Mutating a nanobody against dTDP-4-keto-6-deoxy-D-glucose epimerase

The target is dTDP-4-keto-6-deoxy-D-glucose epimerase from Oscillospiraceae.

Target sequence: MIRPFSFAPAGLAGAYRIRPQRFSDGRGCLCKDYSREIFREAGIDFCPAETFWTESVRGVLRGLHFQRGQDKLVRCVSGRVYDVLADLRPGSATFGRWRAFELSGGSGECLYLPDGVAHGYLALERSVVAYSCGTGYDPAREGGVRWDDPGLAVEWPLEGDARPILSERDRALPGLRELCGGAP

Starting nanobody, numbered sequentially rather than by an antibody scheme: EVQVVESGGGLVQPGGSLRLSCAASGFIFEPENEILAWYRQAPGNQHERVAIIIPGGSTFYPDSVKGRFTISRDNAKNTGYLQMNSLKSEDTAVYYCARIYTDDETGITYRYWGQGTQVTVSS

All structures and outcomes described here are computational predictions, not measurements.

1. E32K+Y101R is predicted to be deleterious, so the starting nanobody remains the reference, the best design so far. In CDR1, Glu32 forms salt bridges with target Arg17 and Arg19 and a backbone hydrogen bond to target Arg99. Lysine loses these and puts a positive charge beside Arg17. Position 101 in CDR3 makes no stable contact as either residue, so the charge reversal is the likelier cause.

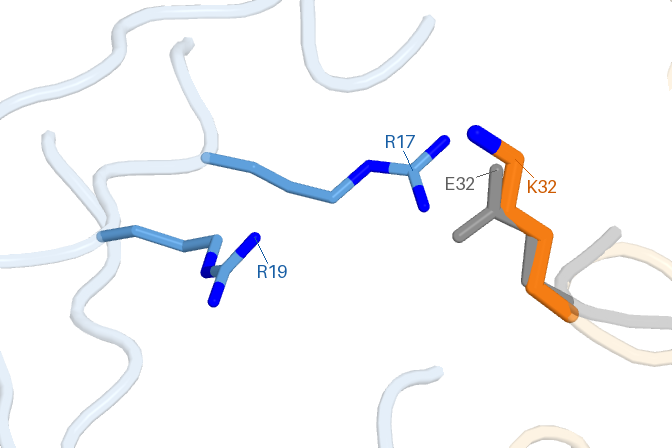
E32K, with the old side chain in gray, the new one in orange, and target Arg17 and Arg19 in blue. Each close-up shows one of several predicted models, with close polar atoms joined by dashes; the discussion ignores those that don't recur across predictions.

2. With I54Q+P55Y+D104W, predicted affinity decreases sharply. In the reference's CDR2, Ile54 rests against target Tyr82, Glu102 and Pro157, while Pro55 only grazes Ala100. In CDR3, Asp104 pairs its charge with target Arg99 and its backbone with Gly11. The variant cannot be placed reliably, so lost hydrophobic packing and added bulk are only possible explanations.

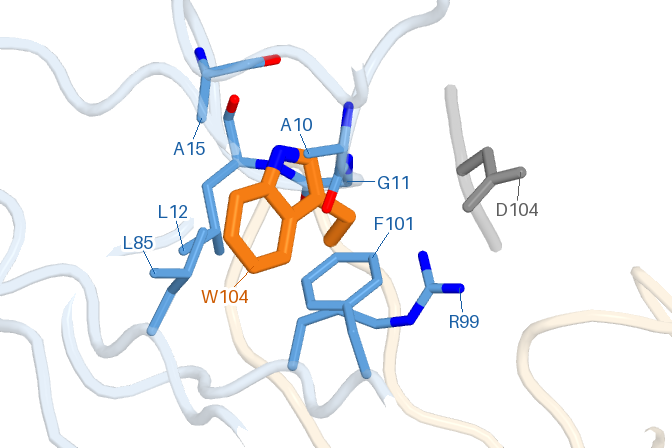
D104W laid onto the reference pose, with target residues including Gly11, Arg99 and Phe101.

3. G56R+Y61R makes the modelled interaction much weaker. Both sites are in CDR2, where Gly56 lightly touches target Glu102 and the Tyr61 backbone hydrogen-bonds to target Glu159. Arginines might seem suited to these acidic neighbors, but no trustworthy pose emerges, and the old contacts do not explain why.

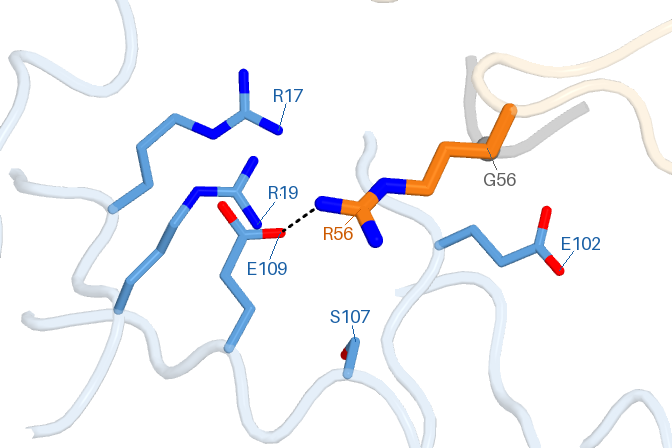
G56R with target residues including Arg17, Arg19 and Glu102.

4. I35E+G107Q is expected to reduce affinity greatly. Ile35 in CDR1 lies against target Trp98 and Glu155, and Gly107 in CDR3 shares a backbone hydrogen bond with target Gly11. The variant's placement is uncertain. Plausibly, glutamate is repelled by Glu155, or glutamine disturbs the loop's close approach.

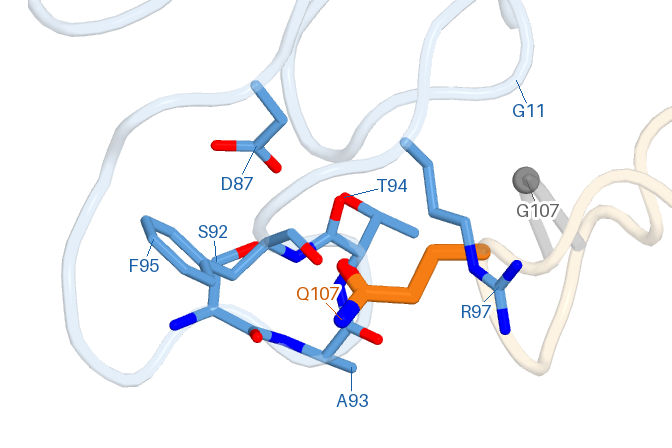
G107Q overlaid on the reference pose, with target residues including Gly11, Thr94 and Arg97.

5. T109V+Y110R is predicted to be neutral and is not kept. In CDR3, residue 109 skims target Trp98 before and after, and residue 110 finds no lasting partner. The neighboring binder Arg111 loses its salt bridge to target Glu155 at no evident net cost.

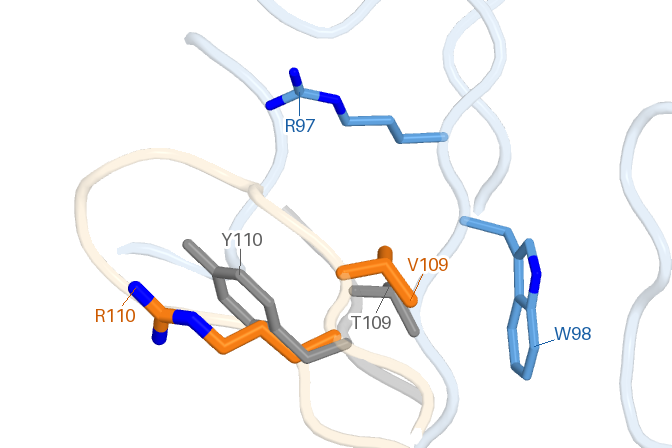
T109V+Y110R with target Arg97 and Trp98.

6. Predicted affinity decreases steeply for Y61H+I100V+D104S. The reference uses the Tyr61 backbone to reach target Glu159, Ile100 in CDR3 to pack against Glu155, and Asp104 to hold Gly11 and Arg99. Serine cannot make the salt bridge to Arg99, which may matter, but without a dependable pose the three effects cannot be separated.

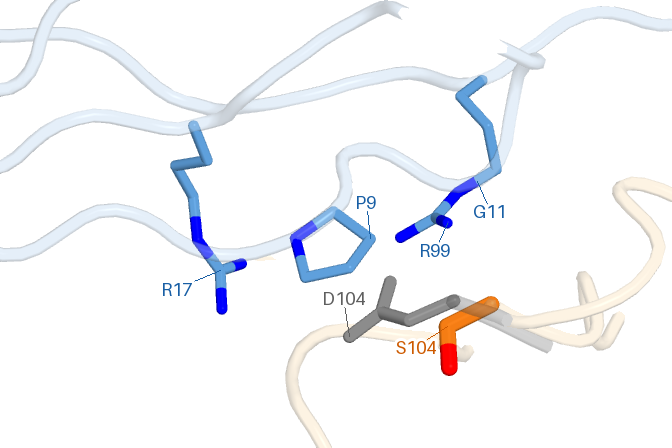
D104S with target Pro9, Gly11, Arg17 and Arg99.

7. I35P+F60E is predicted to be strongly deleterious. Ile35 normally meets target Trp98 and Glu155, while Phe60 in CDR2 lies across target Leu124, Pro157 and Glu159. The new contacts are unresolved. Proline could distort the backbone, and glutamate would bring a negative charge to a partly hydrophobic patch that already has one.

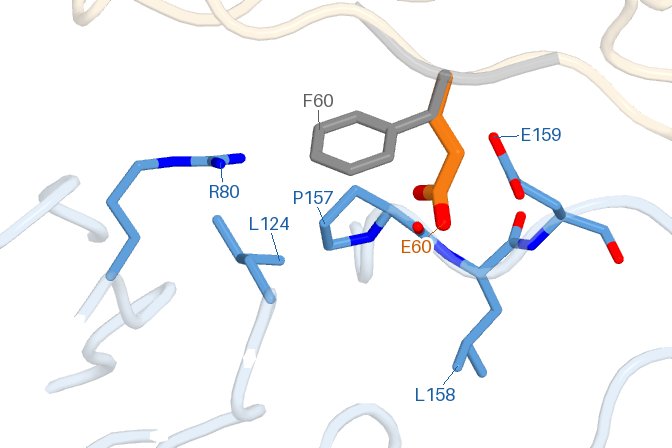
F60E superimposed on the reference pose, with target residues including Leu124, Pro157 and Glu159.

8. After F60W+D104N+T106L, the modelled interaction gets far weaker. Tryptophan enlarges the ring that sits on target Leu124 and Pro157, and asparagine removes the charge facing target Arg99. Thr106 in CDR3 has only glancing contact with target Gly11 and Thr94. The first two mutations therefore look more suspect, though there is no reliable pose to confirm this.

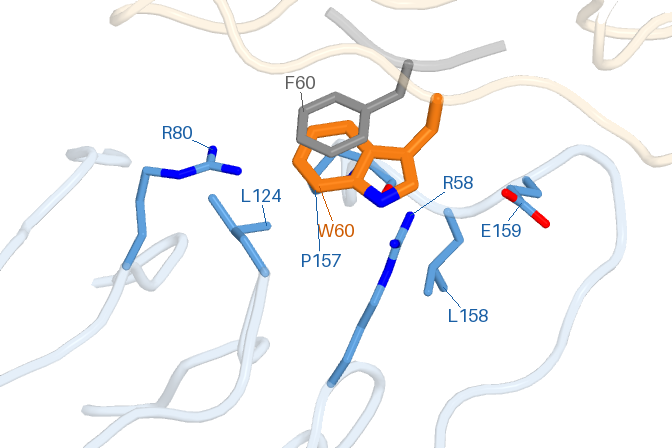
F60W with target residues including Arg80, Leu124 and Pro157.

9. F60W+G107I is expected to reduce affinity severely. Again the nanobody has no well-defined position. Tryptophan may be too large for the place Phe60 occupies, or branched isoleucine may upset the backbone bond to target Gly11. Both variants containing F60W fare badly, but neither isolates it.

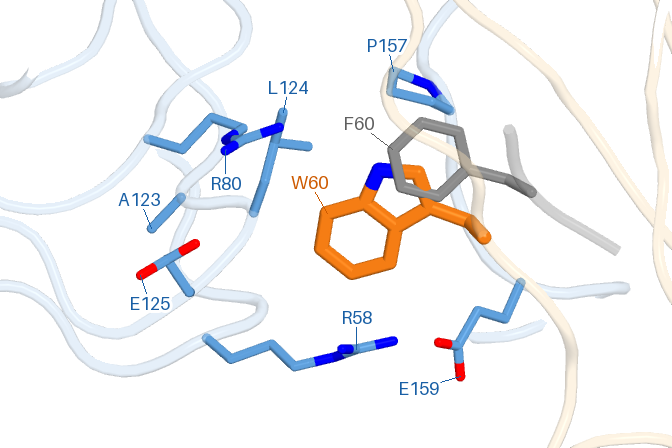
F60W with target residues including Ala123, Leu124, Glu125 and Pro157.

10. D104Q+G107N brings a large decrease in predicted affinity. Both original residues bond to the backbone of target Gly11, and Asp104 also forms the salt bridge with Arg99. Changing them together may unsettle this part of CDR3, although the model is too uncertain to show how.

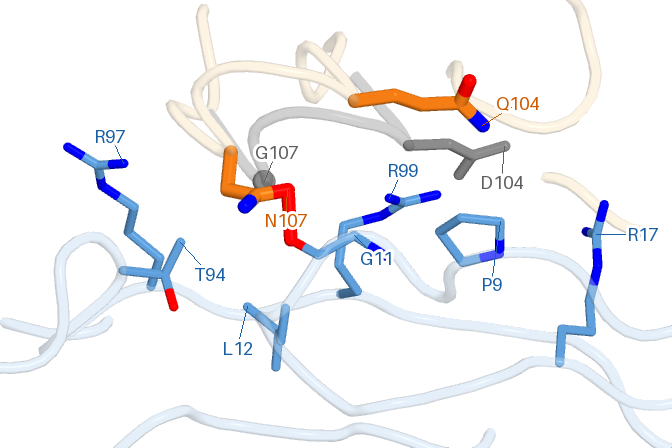
D104Q+G107N with target residues including Gly11, Arg97 and Arg99.

11. I100V+T106S+R111E leaves predicted affinity about the same, and the starting design is still the reference. The shorter Val100 no longer reaches target Glu155, Glu111 gives up the salt bridge to it, and residue 106 stays peripheral. Binder Ile52 also slips off target Pro157. These contacts appear dispensable, which suggests that I100V is not the main problem in step 6.

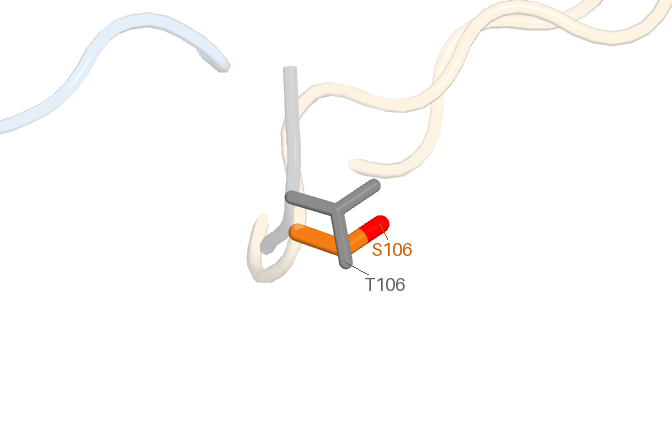
T106S, with no target residue near enough to be drawn.

12. Y101R+Y110D is predicted to be beneficial and becomes the reference. Tyr110 has no stable partner, whereas Asp110 forms salt bridges with target Arg97 and Arg99. Arg101 remains unengaged, so the acid probably drives the gain, consistent with arginine finding no partner at position 110 in step 5. Elsewhere, binder Asn33 gains a hydrogen bond to target Arg17, the Asp104 backbone bonds to Arg99, and Glu105 settles against Gly11. In exchange, binder Glu32 loses its salt bridge to Arg17 and its bond to Arg99, and Ile35 leaves Glu155.

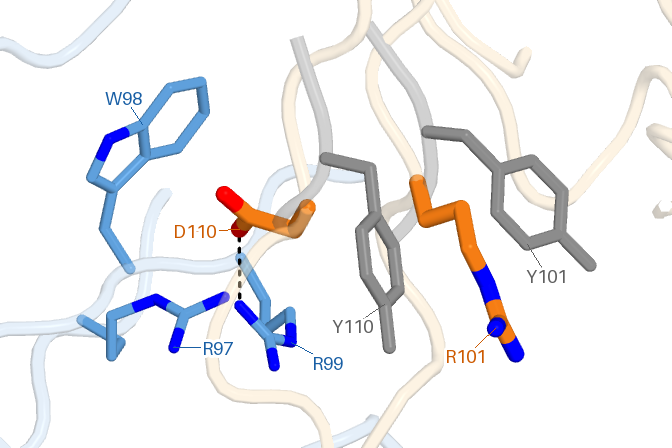
Y101R+Y110D with target Arg97, Trp98 and Arg99.

13. With D104I+T106D, the modelled interaction is essentially unchanged, and the pair is not adopted. Ile104 preserves the hydrogen bond to target Arg99, since that bond uses the binder's backbone. Asp106 merely brushes target Ala93, Thr94 and Arg97. Earlier variants that replace Asp104 all fare badly, so either their other changes are responsible or the position becomes more tolerant once Asp110 pairs with Arg99.

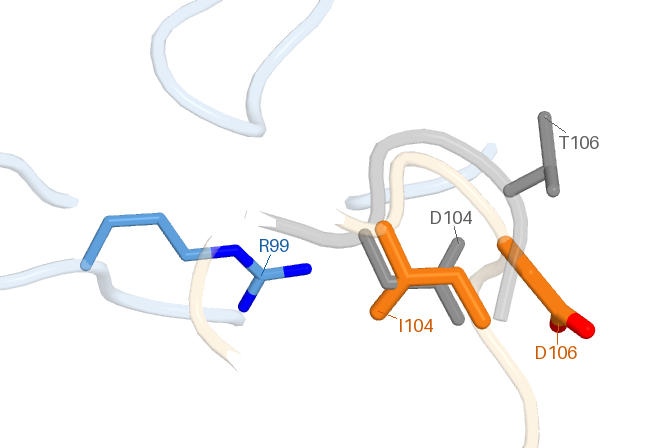
D104I+T106D with target Arg99.

14. T102M+T106D+G107D is expected to enhance affinity, and all three mutations are carried forward. In CDR3, Thr102 hardly reaches the target, while Met102 packs along Trp98, Arg99, Ala100 and Phe101 and makes a backbone hydrogen bond to Arg99. A long, flexible, nonpolar side chain plausibly suits this partly aromatic strand, though its contribution is not isolated. Asp106 gains a backbone bond to target Arg97, and residue 107 keeps one. Farther away, the binder's Tyr61 backbone switches from target Glu159 to Gly160, and framework Asp63 engages Gly160 and Asp161. Binder Arg49 and Ile100 lose contacts with target Leu158 and Glu155, respectively.

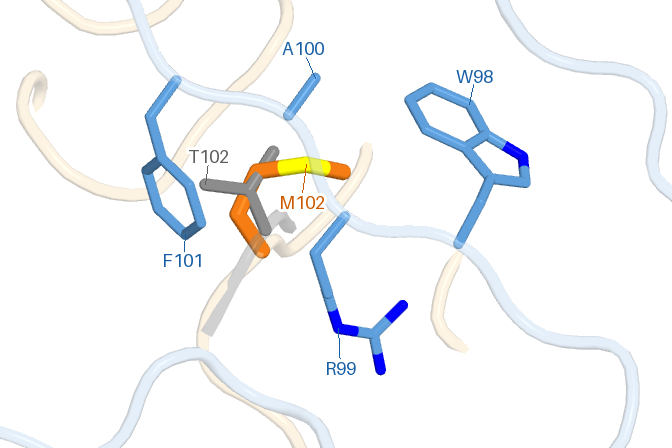
T102M with target Trp98, Arg99, Ala100 and Phe101.

15. For I52L+T59V the predicted effect is neutral, so the reference stands. These CDR2 substitutions preserve both size and contacts: Leu52 still rests on target Pro157, and Val59 still only grazes Glu159. Nearby changes seem to cancel, as binder Tyr61 returns from target Gly160 to Glu159 and Arg49 regains Leu158, while Ile54 and Asp63 lose some packing.

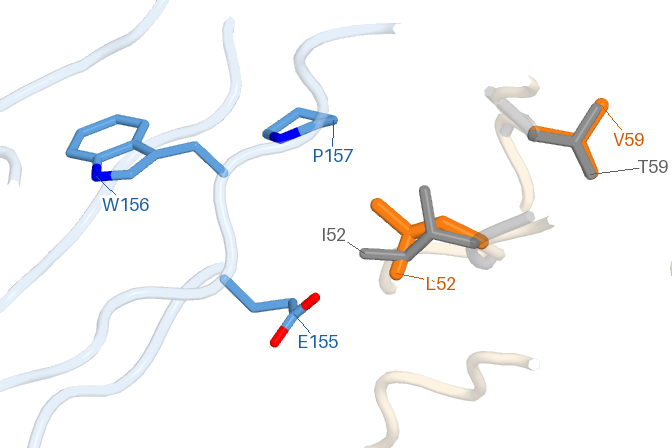
I52L+T59V with target Glu155, Trp156 and Pro157.

16. F60L+I108L makes the modelled interaction much weaker and is dropped. Where Phe60 spans target Leu124, Pro157 and Glu159, leucine reaches only Pro157. In CDR3, Leu108 packs against target Arg97 but lacks the backbone hydrogen bond that Ile108 makes there. The pose shifts, and despite some new contacts, binder Asn33, Ile35 and Tyr61 lose their links to target Arg17, Tyr82 and Gly160, respectively. The broad phenyl ring may help seat the nanobody, but either mutation could contribute.

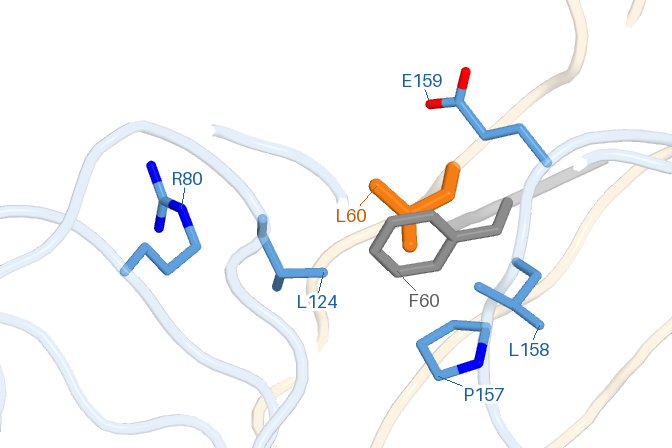
F60L with target residues including Leu124, Pro157 and Glu159.

17. With S58R+D104I, predicted affinity increases, giving a new reference. Ser58 in CDR2 hydrogen-bonds to target Arg80 and Glu102. Arginine instead forms a salt bridge with Glu102 and packs against Arg80, apparently outweighing the closeness of two positive charges. Ile104 retains the backbone bond to target Arg99, and its presence in the neutral step 13 points to S58R as the likelier source of the gain. Binder Ile52 loses its packing with target Pro157, Ile54 its packing with Glu102, and Met102 its backbone bond to Arg99.

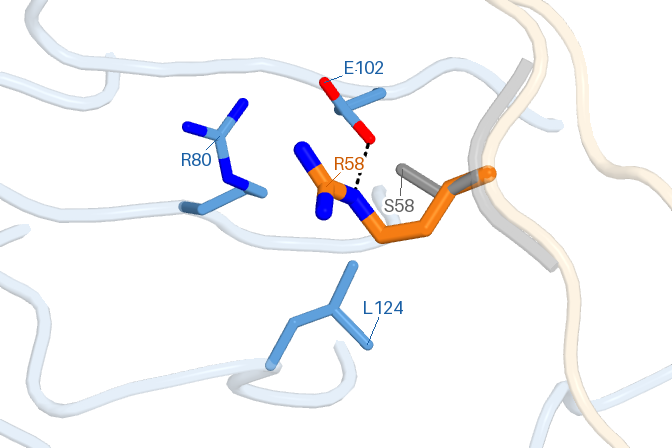
S58R with target Arg80, Glu102 and Leu124.

The best design overall is the one from step 17, which carries S58R+Y101R+T102M+D104I+T106D+G107D+Y110D. Its modelled interaction is far stronger than that of the starting nanobody, and its interface is predicted with confidence.

Final sequence: EVQVVESGGGLVQPGGSLRLSCAASGFIFEPENEILAWYRQAPGNQHERVAIIIPGGRTFYPDSVKGRFTISRDNAKNTGYLQMNSLKSEDTAVYYCARIRMDIEDDITDRYWGQGTQVTVSS

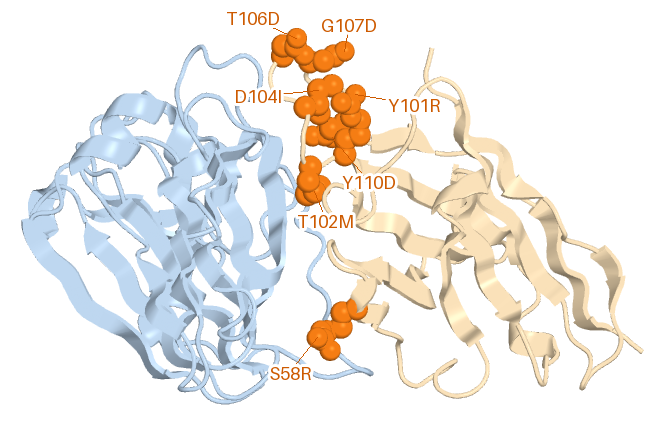
The final complex, with the target in pale blue, the binder in pale orange and the side chains that differ from the start as orange spheres.

The predictions favor a CDR3 that complements the target strand from Arg97 to Phe101. That means an acid at binder position 110 to pair with Arg97 and Arg99, and a long nonpolar side chain such as methionine at 102. Binder residues 104 and 108 hold the same arginines through their backbones, so loop shape probably matters there.

Elsewhere on the binder, the models favor arginine at 58 facing target Glu102, and phenylalanine at 60 across Leu124, Pro157 and Glu159. They retain hydrophobic Ile35 and Ile54 around target Tyr82, with Glu32 and Asn33 hydrogen-bonding to Arg17. The framework supplies partners for the target's acidic loop: Tyr39 and Arg49 for Glu155, and Lys66 for Glu159.

The predictions argue against lysine at binder position 32, glutamate or proline at 35, and replacing Phe60, even with another hydrophobic residue. Positions 104 and 107 call for care, since changes there are tolerated only in designs that already carry Asp110. Each of these preferences is inferred from mutations made in combination.